A minibinder against a Streptomyces DsbA family protein

The target is a DsbA family protein from Streptomyces.

Target sequence: MTDSVILDVWCELQCPDCHRALDDVRALRARYGDRLDIRLRHFPLEKHKHSFAAAQAAEEAVEQGRGWPYAEAVLARTAELAERGEPVLLDVARELGLDVEEFDTALIDGRHILIVDADQAEGKAIGVTGTPTYVIDGQRLDGGKSQDDLRARIEEIADRLLADAGESA

Starting minibinder sequence: MSFENYKNLSPEDREELRREAIKEAIKDAEARIDRYEEAIERIEKRGNEDSKGPRPKLMAALEIEKILLAILKELLA

A model of the two together, with the target as the first chain:
């Protein structure tokens, strides 16, 4: 396995805080490139009616190679998603040029339900109670604080891990 | 709650945490069962063209969840 650093971002696609967190995700991606593997981890919330459907949709977008662009577009439309539901998820897929027929089928046939449930169960097991929550080097960093403080802490951990990997090499 | 904090709880507090954990696991299992049943129903309404989809995995997961739910309810009783 390459020694890229893994950053798990536990996220729910109707969550306004996850929408605001996108600035940090973009900054981290720009700073570290392929050295930081930023992974979308699903943590759907029962209180948000379309949370599980949106997570399944994002997983289908991952299968089609557009996971983060899709998640970002959905997060920009949380009010619309809350009002209109699954049609918004298809609109986003169409606007991104995804295979909409396969996408619509994936939302109906539940092909991603087990992956989404596995993410949620793992999140609960490691103490995720809200979104966004970041995990890097086994350290859980809970969202809801200033985004600047969280990003700086993530950068500190990533820089240490990358420096340590360079020394071992 | 850390494991060290758990170990320091009274027997009564440990039992309360155990019961609450089981209740949460029951709610989670019931939610998964509902989702799997709804997905299977949607697949079946579409007919044979979707028979190659995830239905066998969902059926297997549903059976496991039903067994788990029954076990959890016995543990709570």
């Amino acid at each position: 396995m390459t020694d890229s650093v893994i950053l798990d971002v536990w996220c729910e696609l109707q969550c306004p805080d996850c929408h605001r967190a996108l600035d940090d995700v973009r900054a981290l991606r720009a700073r570290y490139g392929d050295r930081l593997d930023i992974r979308l981890r699903h943590f759907p919330l029962e209180k948000h009616k379309h949370s599980f459907a949106a997570a399944q949709a994002a997983e289908e977008a991952v299968e089609q190679g557009r996971g983060w662009p899709y998640a970002e577009a959905v997060l920009a439309r949380t009010a619309e998603l809350a009002e209109r539901g699954e049609p918004v998820l298809l609109d986003v897929a169409r606007e991104l040029g995804l295979d909409v027929e396969e996408f619509d089928t994936a939302l109906i046939d539940g092909r991603h339900i087990l992956i989404v449930d596995a993410d949620q169960a793992e999140g609960k097991a490691i103490g995720v109670t809200g979104t966004p929550t970041y995990v890097i080097d086994g350290q859980r960093l809970d969202g809801g604080k200033s985004q600047d403080d969280l990003r700086a802490r993530i950068e500190e951990i990533a820089d240490r891990l990358l420096a340590d990997a360079g020394e071992s090499a | 709650m850390s494991f060290e904090n758990y170990k320091n709880l009274s027997p009564e507090d440990r039992e309360e945490l155990r019961r609450e954990a089981i209740k949460e696991a029951i709610k989670d299992a019931e939610a998964r069962i509902d989702r799997y049943e709804e997905a299977i129903e949607r697949i079946e309404k579409r007919g044979n063209e979707d028979s190659k989809g995830p239905r066998p995995k969902l059926m297997a997961a549903l059976e496991i969840e039903k067994i788990l739910l029954a076990i959890l309810k016995e543990l709570l009783a």

Every structure and outcome described here comes from a model's prediction, and none from an experiment.

The first trial enters R42L, with no predicted change in binding from the reference, the best design so far, which at this point is the starting sequence. Arg42, in the binder's second helix, forms a salt bridge with the target's Glu86. Leucine gives up that pairing and rests against the target's Ile108, while the binder's Arg46 loses its own contact with that residue. The new nonpolar contact may simply offset what is lost. Arg42 stays.

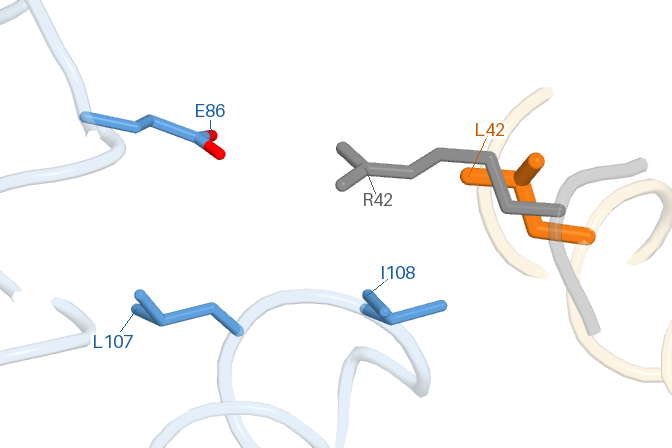
R42L beside the target's Glu86, Leu107 and Ile108, with the old side chain in gray, the new one in orange and target residues in blue. These views use one predicted model apiece and draw its polar contacts as dashes; only those that persist from model to model count as bonds in the text.

The next trial logs R35Y, and predicted affinity for the target falls sharply. Arg35, also in the second helix, lies against the target's Phe52 and forms salt bridges with its Glu46 and Asp117. Arginine suits such a site because its long stem can pack while its charged tip pairs with acids. With tyrosine the model finds no reliable placement for the binder, so there are no new contacts to interpret, and the replacement is dropped.

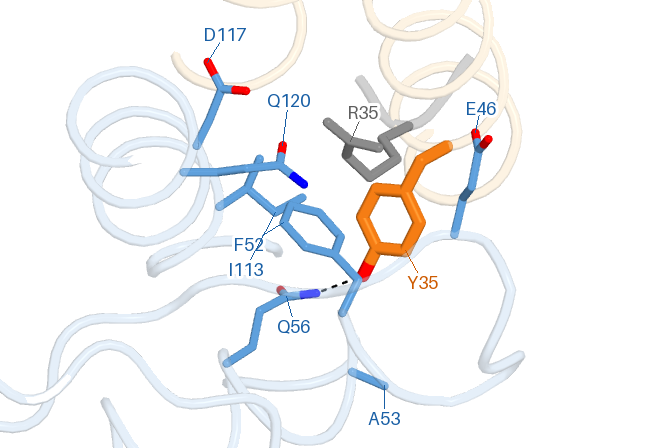
R35Y among target residues including Glu46, Phe52, Ile113 and Asp117.

Predicted binding after R35F is far worse than that of the reference. Phenylalanine could in principle pack against the target's Phe52, but it offers nothing to the nearby acids. The binding pose again becomes uncertain, which suggests that an aromatic ring cannot stand in for the charge. Arg35 is retained.

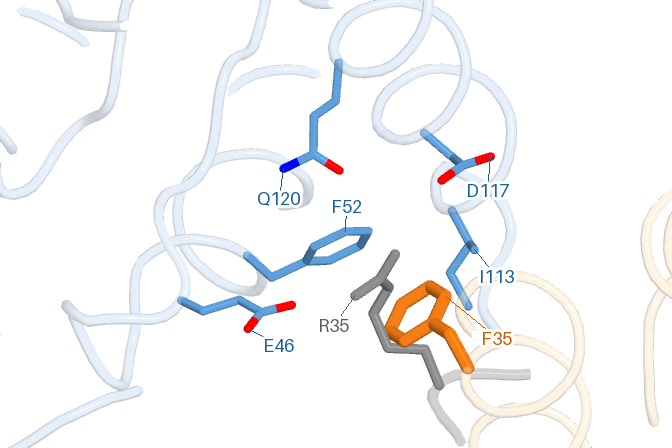
R35F with the target's Glu46, Phe52, Ile113, Asp117 and Gln120.

With R35V, the prediction is a large regression from the reference. Valine is short, branched and uncharged, and it too leaves the complex without a dependable pose. Since a small side chain fares as poorly as the rings, excess bulk is unlikely to be the whole explanation; the shared feature is the loss of arginine's positive charge. The reference is unchanged.

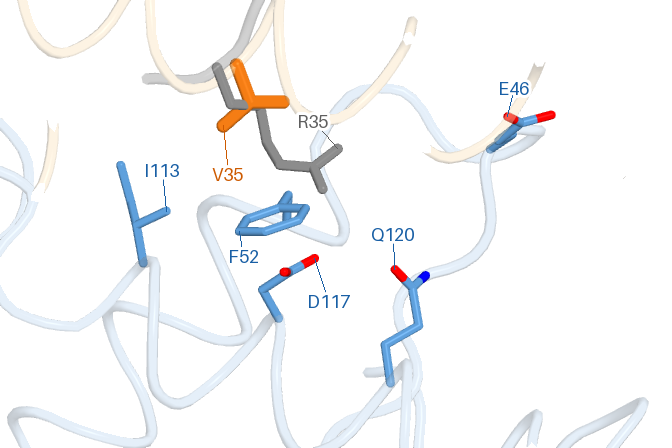
R35V with the target's Glu46, Phe52, Ile113, Asp117 and Gln120.

The following trial logs P54I, and predicted affinity improves. Pro54, in the binder's third helix, sits against the target's Asp109 and Arg111, and isoleucine keeps both partners. The binder's Lys52 now also leans on Arg111, despite their like charges, while the salt bridge from the binder's Arg42 to the target's Glu86 disappears. Isoleucine may cover the nonpolar parts of its partners more fully, or removing proline may let the helix settle differently; the contacts do not distinguish these readings. P54I is carried forward in the new reference.

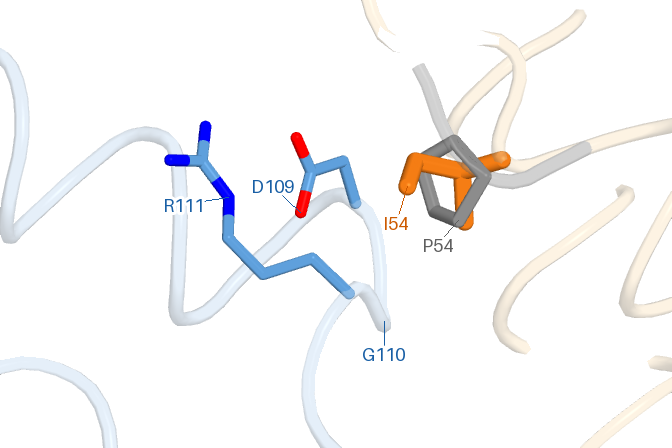
P54I beside the target's Asp109, Gly110 and Arg111.

Predicted binding after A31G is on par with that of the reference. Ala31, in the second helix, only grazes the target's Glu46, and glycine does the same. The methyl group appears to contribute little to recognition, and with nothing gained by its removal, alanine stays.

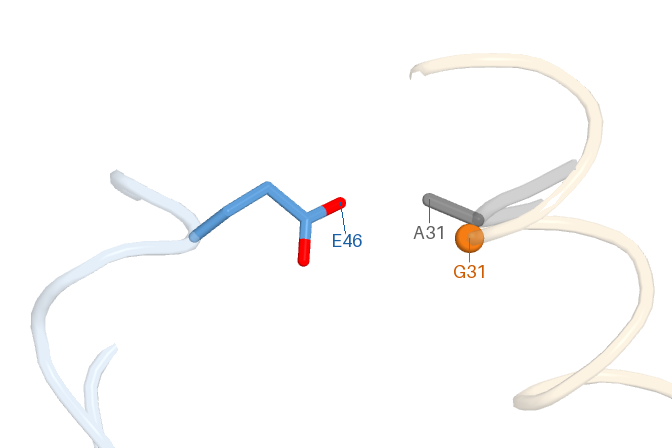
A31G near the target's Glu46.

The next entry, A61G, is a predicted regression from the reference. Ala61, in the third helix, presses its methyl group against the target's Leu114, whereas glycine makes no lasting contact. The chemical change is the same as at position 31, but here it removes hydrophobic packing, which probably accounts for the different result. Glycine's lower preference for helices may add to the cost. Ala61 is retained.

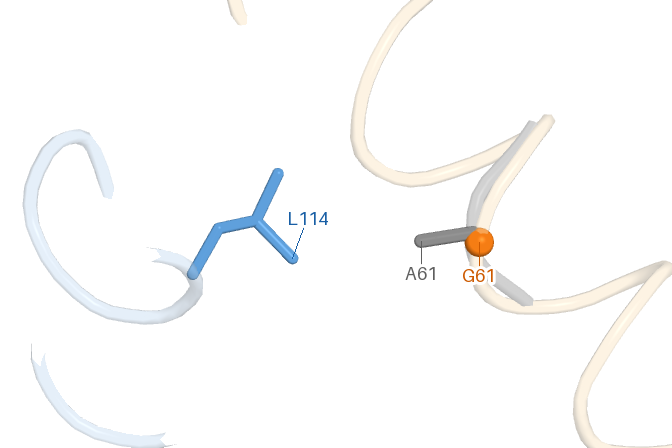
A61G beside the target's Leu114.

When Y36R is logged, predicted affinity for the target rises. Tyr36, in the second helix, lies across the target's Ile113 and Leu114 and makes a hydrogen bond to its Asp117. Arginine gives up Ile113, keeps Leu114 and turns the hydrogen bond into a salt bridge. Elsewhere, the binder's Asp28 gains packing against the target's Lys124, and the binder's Lys52 pairs with the target's Glu102. The likeliest reading is that Asp117 prefers a charged partner, while the arginine stem preserves enough of the nonpolar contact. Y36R joins P54I in the reference.

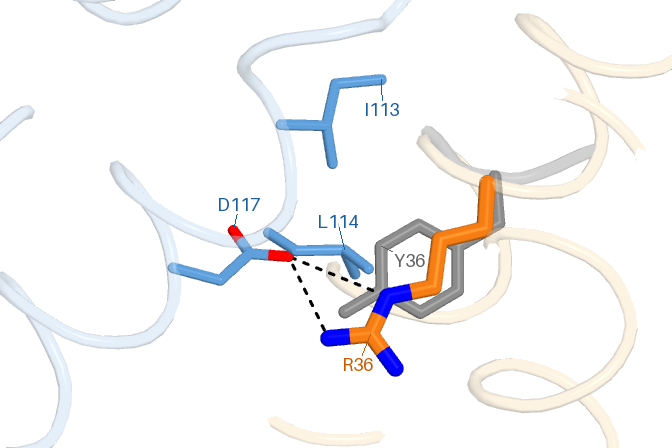
Y36R with the target's Ile113, Leu114 and Asp117.

Binding after N5E is predicted to match that of the reference. Position 5 lies in the binder's first helix, and neither asparagine nor glutamate holds a contact with the target there. The added negative charge is presumably too remote to matter, and it is not adopted.

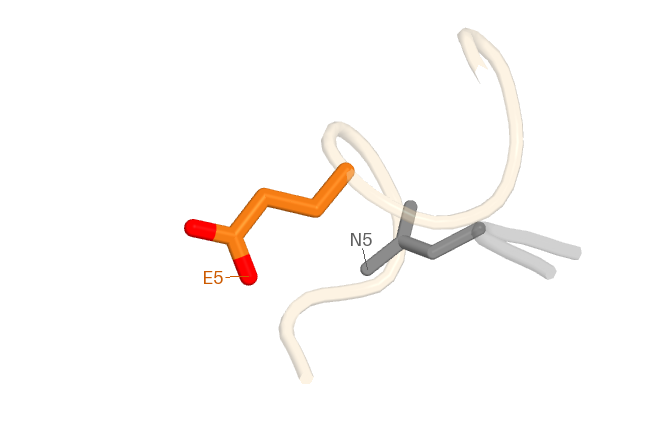
N5E, with the old binder overlaid on the new pose and no target residue near enough to show.

For E38G, the prediction is no change from the reference. Glu38 belongs to the second helix but does not engage the target, and neither does glycine. The salt bridge between the binder's Lys52 and the target's Glu102 disappears without evident cost, which suggests that it was not the main source of the gain from Y36R. Glu38 stays.

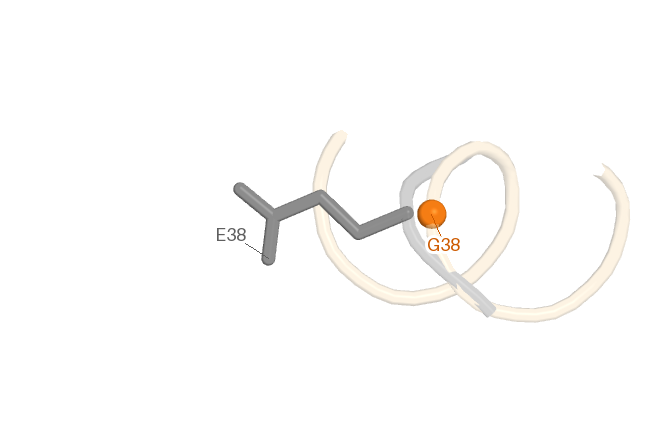
E38G, with no target residue near enough to show.

A further trial logs R32D, and predicted affinity drops steeply. Arg32, in the second helix, rests against the target's Asp117. Aspartate puts a negative charge beside that acid, and the binder's Asp28 also loses its packing against the target's Lys124. Repulsion is the natural explanation: although Arg32 forms no salt bridge, it shares the surroundings of Asp117 with the binder's Arg35 and Arg36, and an acid there probably works against both. Arg32 is retained.

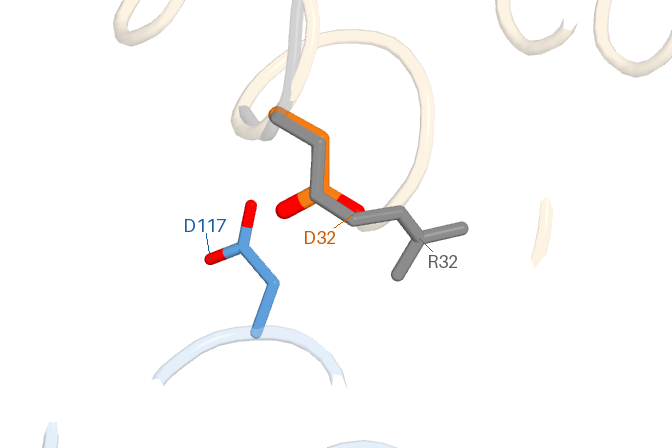
R32D beside the target's Asp117.

Predicted binding after N48L is better than that of the reference. Asn48, in the loop between the binder's second and third helices, has no stable partner on the target, whereas leucine settles against the target's Asp109. Farther away, the binder's Lys27 gains a salt bridge to the target's Glu46 and the binder's Arg35 gains packing against the target's Ile113, while the binder's Asp28 loses its packing against the target's Lys124. Leucine seems to extend the buried surface at the edge of the site, and the distant changes hint at a small shift of the whole binder. N48L is carried forward with P54I and Y36R.

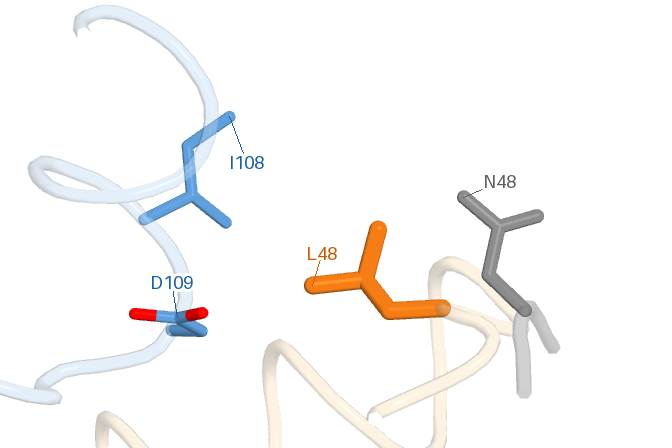
N48L beside the target's Ile108 and Asp109.

The entry for I22L shows no predicted change from the reference. This exchange of isomers in the second helix leaves position 22 out of contact with the target. A close approach of like charges, between the binder's Asp28 and the target's Glu46, goes away without any apparent benefit. Ile22 stays.

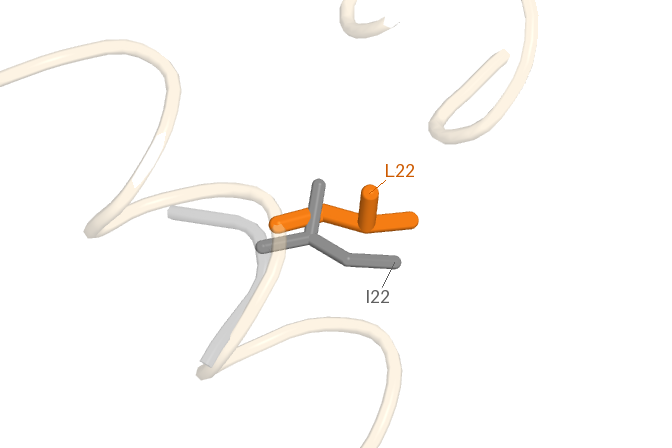
I22L, with no target residue near enough to show.

With E37K logged, predicted affinity is maintained. Neither side chain at this second-helix position reaches the target, and the binder's Asp28 again moves clear of the target's Glu46 to no evident effect. The contrast with Y36R next door suggests that positive charge helps where it meets a partner, rather than by making the binder more basic overall. Glu37 stays.

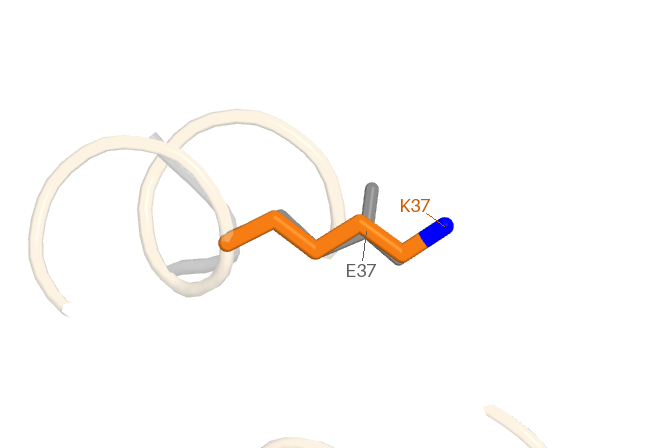
E37K, with no target residue near enough to show.

Predicted binding after R35Y, now tried on the current reference, is far worse than with arginine. In this background Arg35 packs against the target's Phe52 and Ile113 and forms a salt bridge with its Asp117. This time the tyrosine variant has contacts that can be read: it keeps the packing and loses the salt bridge. Together with the earlier trials at this position, that points to the charge pair as the essential contribution, one for which the neighboring Arg36 apparently cannot compensate. Arg35 is retained.

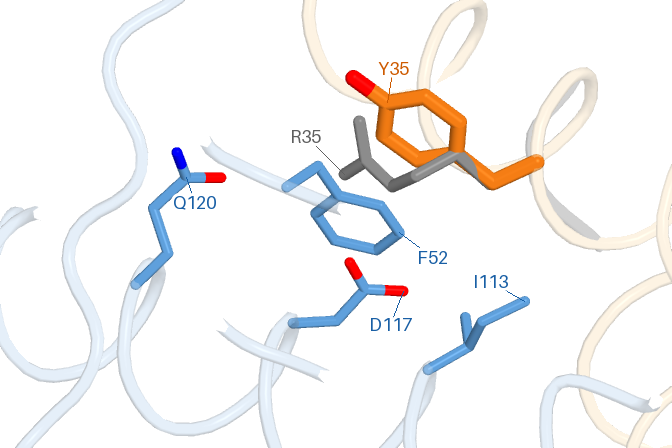
R35Y with the target's Phe52, Ile113, Asp117 and Gln120.

The trial of R42Y gives a large predicted regression from the reference. Arg42 now lies against the target's Ile108 and donates a hydrogen bond to its backbone. Tyrosine packs against the target's Ile108 and Asp109 but loses that bond. The binder's Arg35, Ile43 and Arg46 also lose their packing against the target's Ile113, Asp109 and Ile108, respectively. Leucine was tolerated here, albeit in the starting background, so arginine may not be strictly required; more plausibly, the broad, rigid ring displaces other contacts. The replacement is dropped.

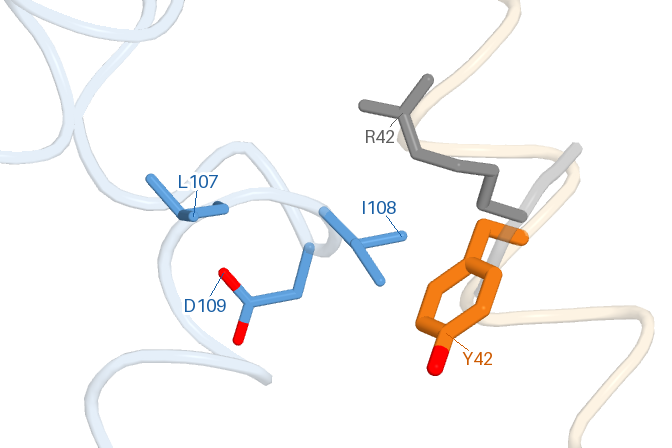
R42Y beside the target's Leu107, Ile108 and Asp109.

The best design overall is Y36R+N48L+P54I. It is predicted to bind far better than the starting minibinder, and its interface is modelled with confidence.

Final minibinder sequence: MSFENYKNLSPEDREELRREAIKEAIKDAEARIDRREEAIERIEKRGLEDSKGIRPKLMAALEIEKILLAILKELLA

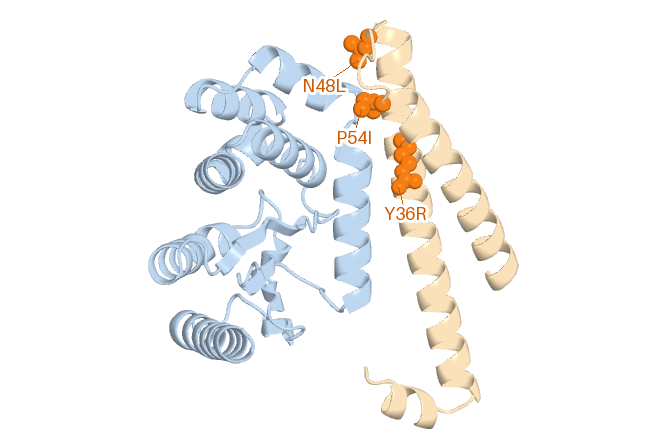
The whole final complex, with the target in pale blue, the binder in pale orange and side chains that differ from the start as orange spheres.

The predictions favor a binder that surrounds the target's Asp117 with arginines. Binder position 35 is the most demanding of those tried, needing a long, positive side chain that pairs with Asp117 while lying against the target's Phe52 and Ile113. Position 36 does better with arginine than with tyrosine, and position 32 does far better with arginine than with aspartate. Nearby, the binder's Lys27 and Asp28 pair with the target's Glu46 and Lys124, though neither was tested directly.

Beside this charged center, the predictions favor aliphatic packing: the binder's Ala61, together with Leu58, against the target's Leu114; isoleucine at position 54 against the target's Asp109 and Arg111; and leucine at position 48 against Asp109. Position 42 suits a flexible side chain that can lie along the target's Ile108. The changes to avoid are an uncharged residue at 35, an acid at 32, tyrosine at 42 and glycine at 61. The replacements tried at binder positions 5, 22, 31, 37 and 38, which touch the target faintly or not at all, make little difference to predicted binding.